Q: The target is the Bacterial toxin 46 domain-containing protein from Acinetobacter: MKIDEKYVQHIKDGRIGNYFAPVGTPANHLGINPAGRVPITFAPVKETEVLKSKAKEIVDTWTDPNKPYPAKGGGTQYFVPNKENLKQVK

The starting nanobody, numbered sequentially, is: EVQLVESGGGLVQPGGSLRLSCAASGYTIDLGVTGWYRQAPGKGREFVAAILDESNTIYADSVKGRFTISRDNSKNTVYLQMNSLRAEDTAVYYCAALEFNGPGYDYWGQGTQVTVSS

Predicted starting complex, target first:
Amino acid sequence: MKIDEKYVQHIKDGRIGNYFAPVGTPANHLGINPAGRVPITFAPVKETEVLKSKAKEIVDTWTDPNKPYPAKGGGTQYFVPNKENLKQVK
Amino acid sequence: EVQLVESGGGLVQPGGSLRLSCAASGYTIDLGVTGWYRQAPGKGREFVAAILDESNTIYADSVKGRFTISRDNSKNTVYLQMNSLRAEDTAVYYCAALEFNGPGYDYWGQGTQVTVSS
């Protein structure tokens, strides 16, 4: 990750996790139900080493058991070990 | 219920070696990233190492070349081999399953103490 690049996380309840994606990646491509989530943009404050993977296909049956959400996955995601190296930006 | 149980900590002299284990239950370790973090007294928690699979590992600069993360999927266990230990490696070591995309929770073990002292 480089300082000039922007990344997204789909945030629920203000809780920032360790997985980030290229800006513009929809929650569905990350195996995530978008319900109750807000896309927030982040940028690294310094060059940051990460683990790159493809998100798995997941059917979300826990957000609303009466409305299973089939998230197709397949999008690029980055695990960031030191998530404090990213800060929220516009 | 996800549980992570660390073991293998102890007292060791500088230059010594220890192998930490993180046995997982309620979570299959090949589904995501499992990591080791450590916290020294009066310090914040710091990243040590993480594994996605045998070809995809990441280390903090302070431990590169000395520590090796590995896994055994048949035992659902992640290991941290710590060689050439130094006094600054003294900390409580935590195993973590940092899977935020599923039910949305990080899972942490209770920690295992590593003390490097003359």

A: Every structure and binding outcome discussed here is computed rather than measured.

Q: The first round is V33I/Y105W/D106G. Binder V33, in CDR1, makes a backbone hydrogen bond to target Y19 and rests against L51 and F79; Y105 and D106, in CDR3, graze target R15. Should I expect binding to stay intact, or change?

A: Change, much for the worse, in the prediction. No reliable pose emerges, so contacts cannot identify the responsible swap. The start remains the parent sequence, which each round builds on until something improves it.

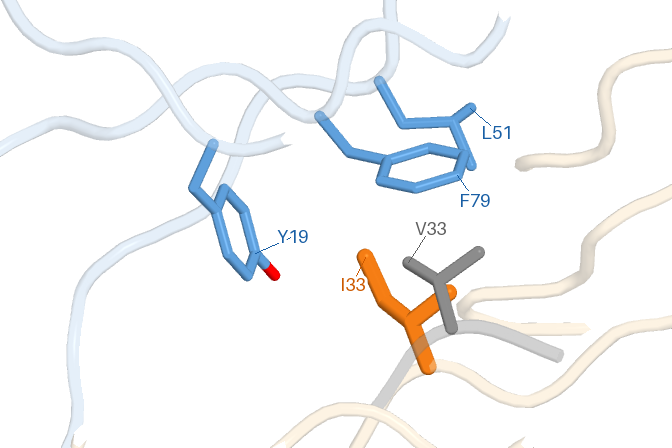
V33I is shown with the old side chain gray, the new one orange, and target Y19, L51 and F79 blue. Here and below, any dashes link polar atoms that lie close in one sampled model; only those that persist from model to model count as bonds in the text.

Q: Assume L98F/F100Y/N101Q is introduced in CDR3. L98 lies against target F79, F100 has no lasting contact, and N101 skims target L30, G31, I32 and W62. Is binding predicted to drop?

A: No, it's predicted to rise. F98 covers target N18, Y19 and F79, with a backbone hydrogen bond to Y19. Y100 meets target Y19 and Q77, while Q101 reaches target I58 and K56, bonding to the latter's backbone. Added aromatic surface and reach probably contribute together. All three swaps enter the parent sequence.

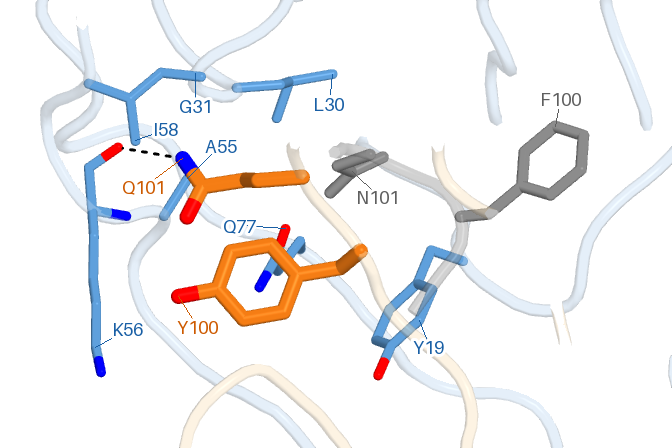
N101Q/F100Y appears with target Y19, K56, I58 and Q77.

Q: In CDR1, D30 brushes target K56, and V33 sits against target Y19, L51 and F79. Does D30Y/V33T help or hurt?

A: Neither, as modelled. Y30 stays peripheral. T33 adds a hydrogen bond to target Y19 but keeps close packing only with F79, plausibly an even trade.

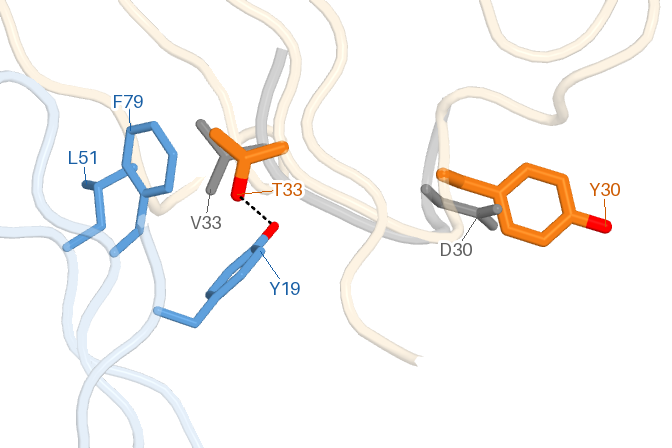
V33T/D30Y is drawn with target Y19, L51 and F79.

Q: Binder G32 grazes target Y19, N56 in CDR2 skims target L51 and K52, and P103 in CDR3 leans on target W62. What's G32L/N56R/P103L likely to do to binding?

A: Likely nothing. L32 finds no stable partner, R56 hydrogen-bonds to target K52's backbone, and L103 keeps the W62 contact, suggesting that either nonpolar side chain suits that ring.

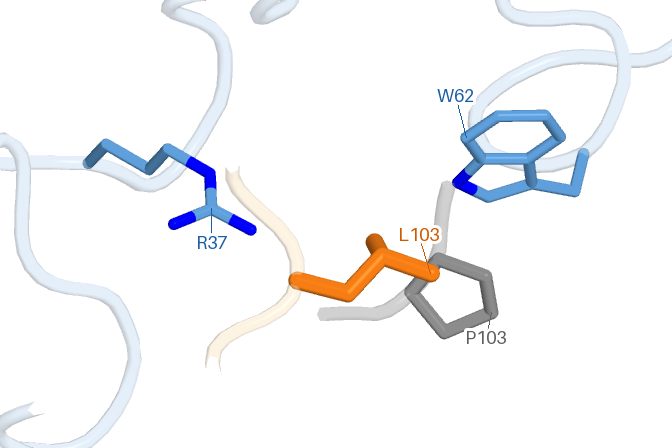
P103L is shown beside target R37 and W62.

Q: Next is L52H/F98A/Y100F/Q101N. L52, in CDR2, lightly contacts target L51, K52 and S53; the CDR3 trio engages target N18, Y19, F79, Q77, K56 and I58. Is this likely to hurt the interaction?

A: Yes, it likely hurts badly. H52 remains marginal, A98 keeps only target F79, and F100 and N101 make just glancing contacts. Shrinking these CDR3 side chains probably costs more than is recovered elsewhere, including a salt bridge from binder D106 to target K83.

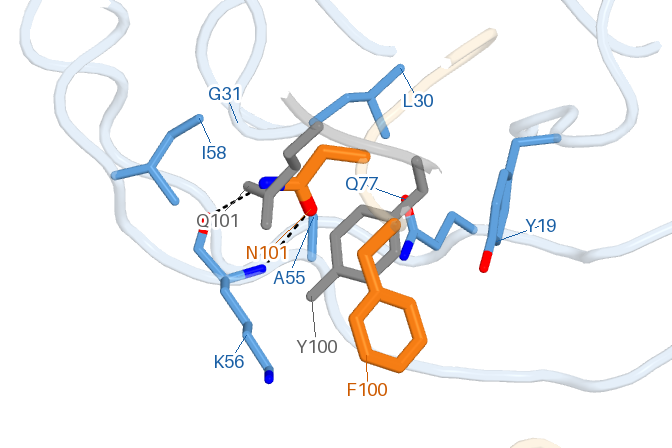
Q101N/Y100F appears with target Y19, K56, I58 and Q77.

Q: Binder D30 and L52 sit at the fringe, while V33 and Y100 both press on target Y19. Should I expect D30S/V33T/L52S/Y100R to leave binding intact, or change it?

A: Leave it intact, by prediction. Both serines stay marginal, and T33 hydrogen-bonds to target Y19, though F98 loses its hold there. R100 lies against the similarly charged target K56, which gains a salt bridge to binder D53. The gains and losses may cancel.

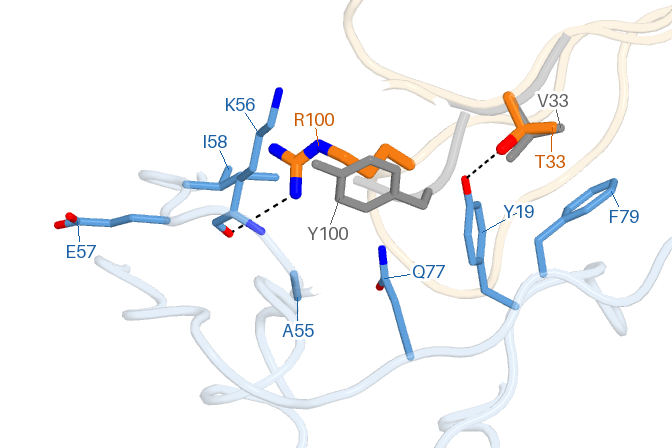
Y100R/V33T is drawn with target Y19, K56, Q77 and F79.

Q: Assume D30E/Y105F is introduced, where the old residues only brush target K56 and R15, respectively. Is binding predicted to drop?

A: No, it's predicted to stay level. Both contacts remain faint, so these conservative swaps probably have little to disturb.

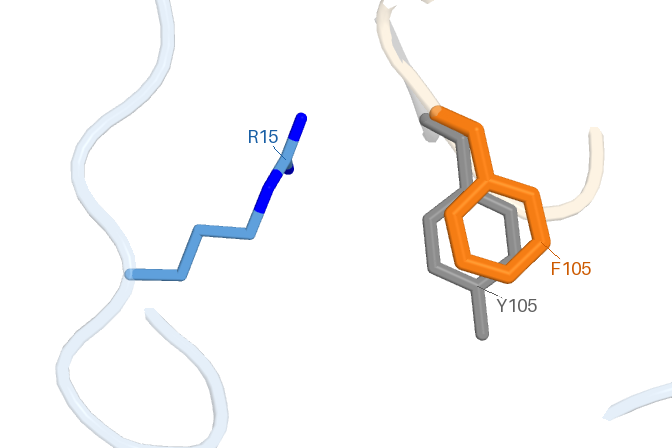
Y105F is shown beside target R15.

Q: Binder V33 and F98 share target Y19 and F79, while L52 and N56 skim target L51 and K52. Does V33S/L52Y/N56Q/F98V help or hurt?

A: It hurts greatly in the prediction. Yet S33 hydrogen-bonds to target Y19, Y52 engages target Y19 and S53, and Q56 meets target L51. V98 retains its neighbours but loses the backbone bond to Y19. Smaller side chains at binder 33 and 98 may fill this patch poorly, though no swap is isolated.

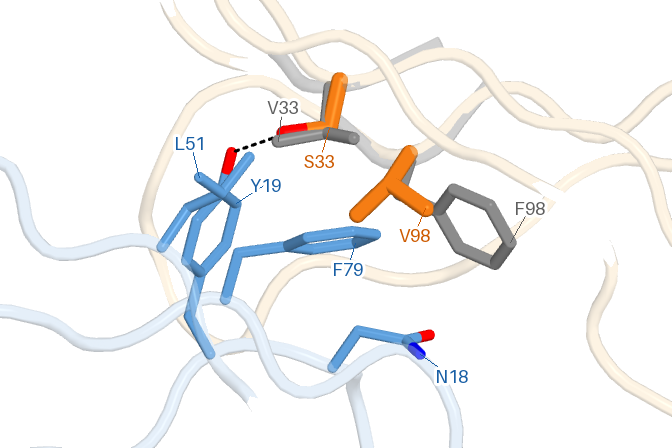
F98V/V33S appears with target N18, Y19, L51 and F79.

Q: V33T/E54D/F98A alters that same pair over target Y19 and F79, plus CDR2's E54, which has no regular partner. What's it likely to do to binding?

A: Likely diminish it sharply. T33 hydrogen-bonds to target Y19, D54 stays unengaged, and A98 hardly reaches target N18, Y19 or F79. Since V33T is tolerated in earlier rounds, losing the phenylalanine ring is the likeliest cause.

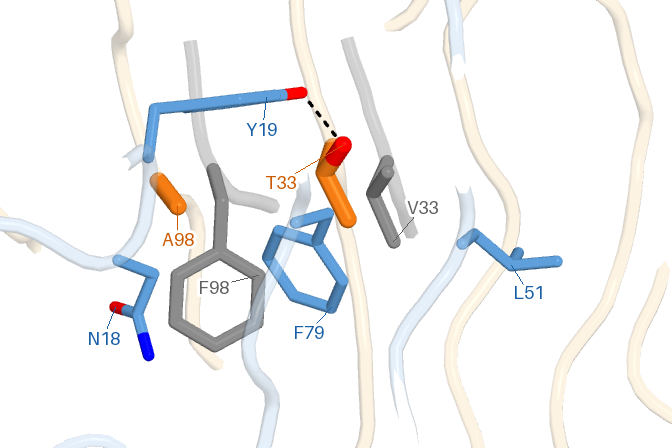
V33T/F98A is drawn with target N18, Y19, L51 and F79.

Q: Binder L52 grazes target L51, K52 and S53, and P103 rests on target W62. Is L52Q/P103R likely to hurt the interaction?

A: No, it's actually expected to help. Q52 settles against target L51 and hydrogen-bonds to K52's backbone; R103 keeps the W62 contact, while Y100 leaves target Q77. Glutamine's amide may suit the exposed backbone of that strand, although the swaps aren't separated. Both join the parent sequence.

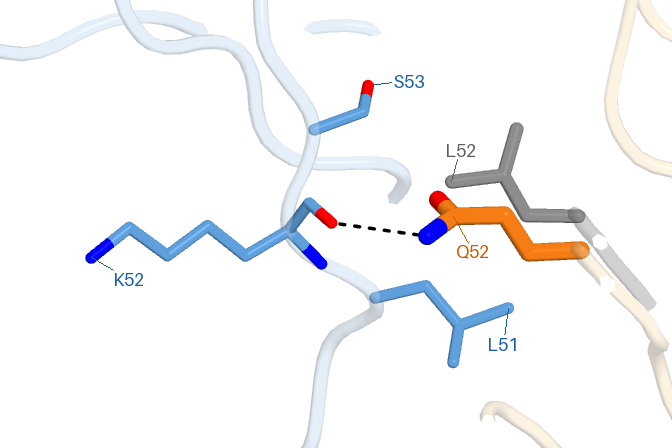
L52Q is shown beside target L51, K52 and S53.

Q: Now take D30S/L31N/I58L/G102Q. Binder D30 and L31 lack steady contacts, binder I58 in CDR2 covers target E49, V50, L51 and P81, and G102 has a backbone bond to target R37. Should I expect binding to stay intact, or change?

A: Change for the better, as computed. S30 and N31 stay unengaged, L58 keeps the same partners, and Q102 lies against target W62. That added packing may help, even though binder D61 now sits near the like-charged target E49. All four swaps pass into the parent sequence.

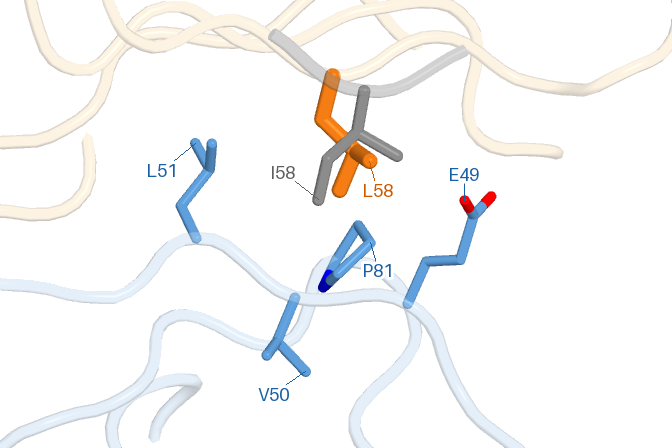
I58L appears with target E49, V50, L51 and P81.

Q: Assume A50L/Q52D/N56L/Q101L is introduced. In CDR2, A50 brushes target L51 and F79, Q52 holds target L51 and K52, and N56 skims L51; Q101 meets target I58. Is binding predicted to drop?

A: Yes, it's predicted to drop. L50 gains packing with target F79 and P81, and L101 adds target W62, but L56 stays marginal and D52 loses the bond to target K52. Binder V33 and F98 also lose their backbone bonds to target Y19. The extra nonpolar contact apparently cannot compensate.

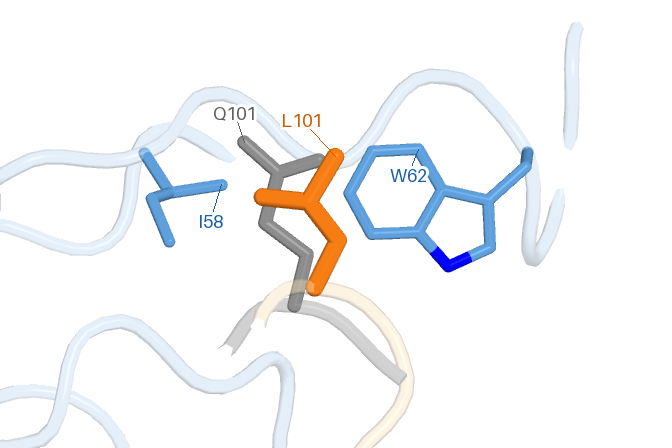
Q101L is drawn with target I58 and W62.

Q: With binder A50 just reaching target L51 and F79, and Q102 against target W62, does A50L/Q102E help or hurt?

A: It's predicted to hurt. L50 again meets target F79 and P81, while E102 leaves W62 for target I32 and R37. Leucine may be too bulky here, or leaving the tryptophan may be costly; the pairing cannot distinguish these.

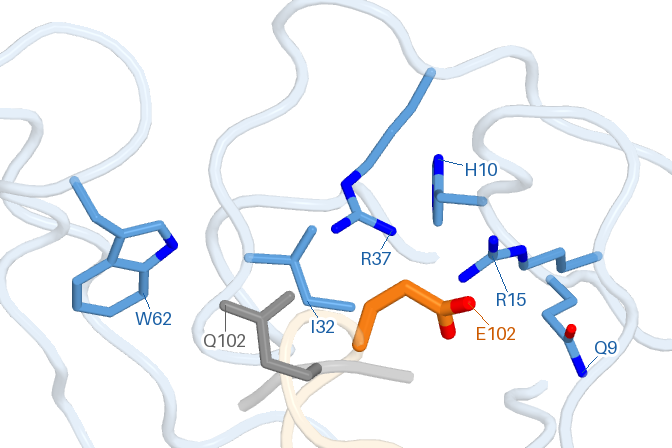
Q102E is shown with target I32, R37 and W62.

Q: Binder V33 rests against target Y19, L51 and F79, and Q102 against target W62. What's V33T/Q102Y likely to do to binding?

A: Likely nothing, by prediction. T33 again exchanges some packing for a hydrogen bond to target Y19, and Y102 spans target I58 and W62. Binder N56 takes over Q52's bond to target K52. With the main partners still engaged, the changes probably balance.

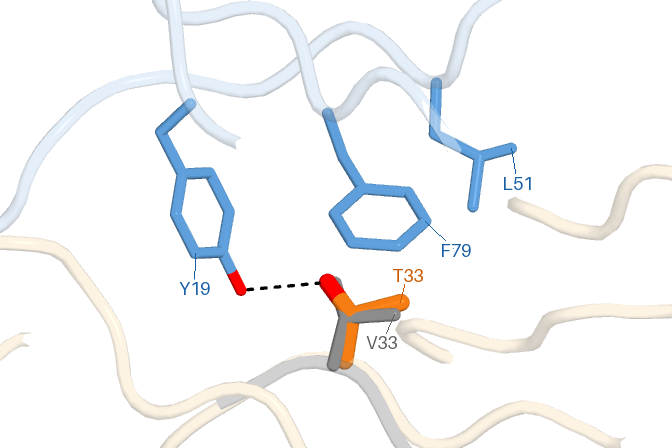
V33T appears with target Y19, L51 and F79.

Q: Binder G32 and N56 make only slight contact with target Y19 and L51, respectively. Is G32L/N56V likely to hurt the interaction?

A: Yes, it's expected to hurt a great deal. Neither new side chain gains a hold, and binder V33 and F98 lose their backbone bonds to target Y19. G32L is tolerated in an earlier combination, and those bonds also vanish in the N56L round, so a nonpolar residue at binder 56 is a suspect. Its own contacts don't explain why.

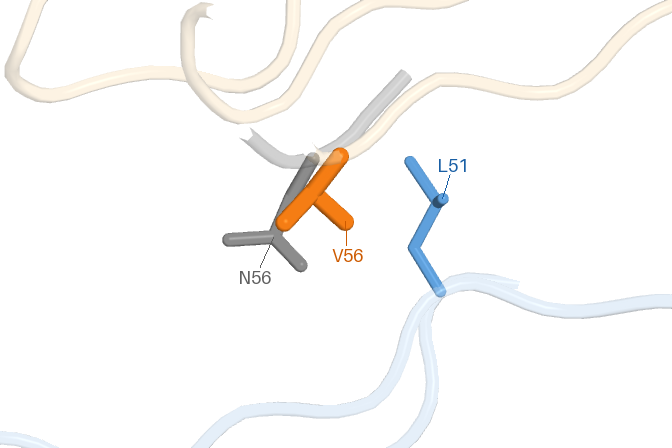
N56V is drawn beside target L51.

Q: Binder N56 skims target L51, L58 covers target E49, V50, L51 and P81, and D106 grazes target N18 and K83. Should I expect N56R/L58I/D106R to leave binding intact, or change it?

A: Change it for the worse, as modelled. R56 stays peripheral and binder I58 keeps the same partners. R106 hydrogen-bonds to target N18 but brings positive charge near target K83. That repulsion may be the cost, though undoing I58L could also matter.

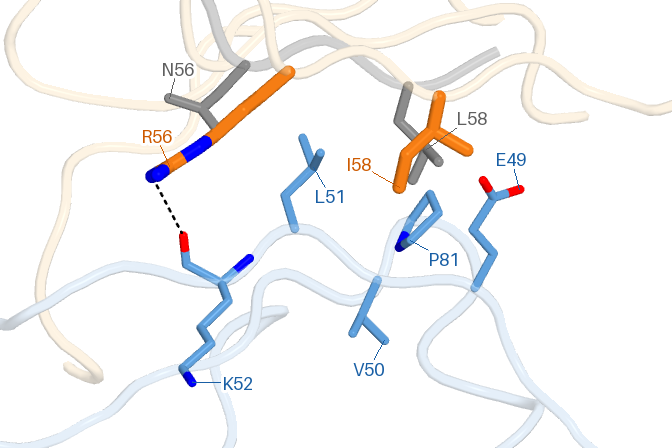
L58I/N56R is shown with target E49, V50, L51, K52 and P81.

Q: Assume G32S/Y59S/F98L/G104R is introduced. Binder G32 brushes target Y19, Y59 brushes target E49, F98 covers target N18, Y19 and F79, and G104 has no lasting contact. Is binding predicted to drop?

A: Yes, it's predicted to drop steeply. The serines and R104 make faint contacts at most. L98 keeps target N18 and F79 but releases Y19, as do binder V33 and Y100. The phenylalanine ring may organize that whole cluster.

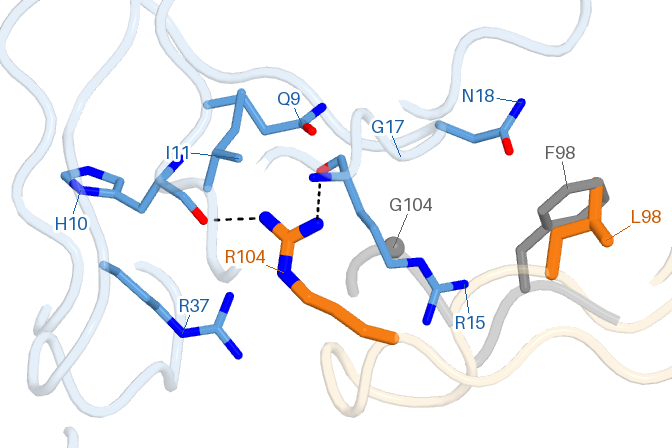
F98L/G104R appears with target R15, G17 and N18.

Q: Binder A50 grazes target L51 and F79, R103 now lacks a steady partner, and Y105 lies against target R15. Does A50P/R103P/Y105R help or hurt?

A: Neither, as computed. P50 meets target L51, F79 and P81, and P103 meets target I32 and R37, with a backbone bond to the latter. R105 loses target R15, perhaps offsetting those gains.

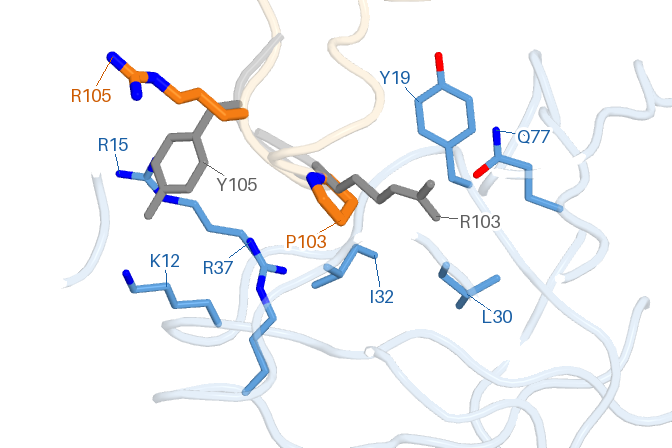
R103P/Y105R is drawn with target R15, I32 and R37.

Q: Binder V33 and F98 hold target Y19 and F79, Y59 skims target E49, and Q102 leans on target W62. What's V33N/Y59R/F98L/Q102L likely to do to binding?

A: Likely diminish it greatly, in the prediction. N33 hydrogen-bonds to target Y19, but binder 33, 98 and 100 all stop packing against it, and R59 and L102 make only glancing contacts. Losing the ring at 98 is again a plausible cause, though not isolated.

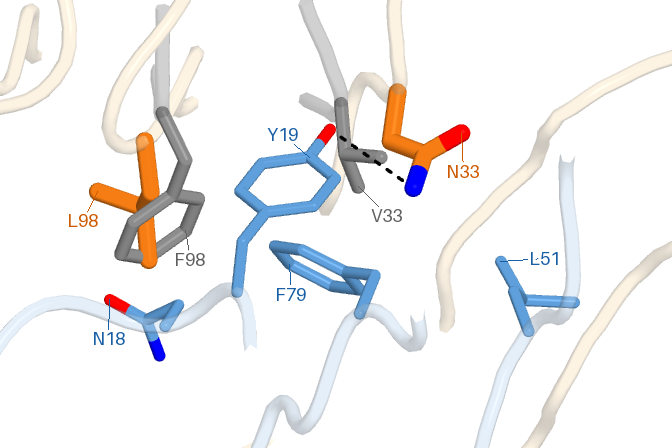
F98L/V33N is shown with target N18, Y19, L51 and F79.

Q: Which design comes out best overall?

A: The parent sequence carrying D30S/L31N/L52Q/I58L/L98F/F100Y/N101Q/G102Q/P103R. It has a confidently modelled interface and is predicted to bind far better than the start: EVQLVESGGGLVQPGGSLRLSCAASGYTISNGVTGWYRQAPGKGREFVAAIQDESNTLYADSVKGRFTISRDNSKNTVYLQMNSLRAEDTAVYYCAAFEYQQRGYDYWGQGTQVTVSS

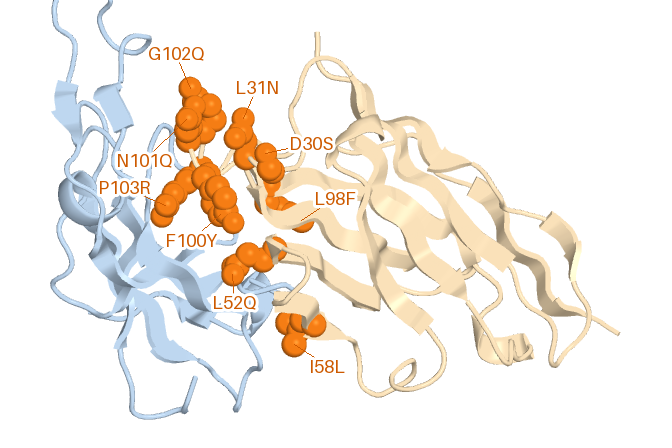
The whole final complex is shown with the target pale blue, the binder pale orange, and side chains that differ from the start as orange spheres.

Q: What does this target want from a binder?

A: The predictions favor a cluster around target Y19 and F79, built on phenylalanine at binder 98, valine or threonine at 33, and a more replaceable tyrosine at 100. Beside it, they favor binder Q52 reaching target K52's backbone, L58 covering target L51 and P81, and side chains at 101 and 102 long enough to meet target I58 and W62. In the framework, binder Y37 and F47 hold target P81, and K64 pairs with target E49.

Above all, they argue against shrinking binder F98, since every round that does so fares far worse. More tentatively, because the swaps come in groups, they disfavor nonpolar residues at binder 56, leucine at 50, and positive charge at 106 beside target K83.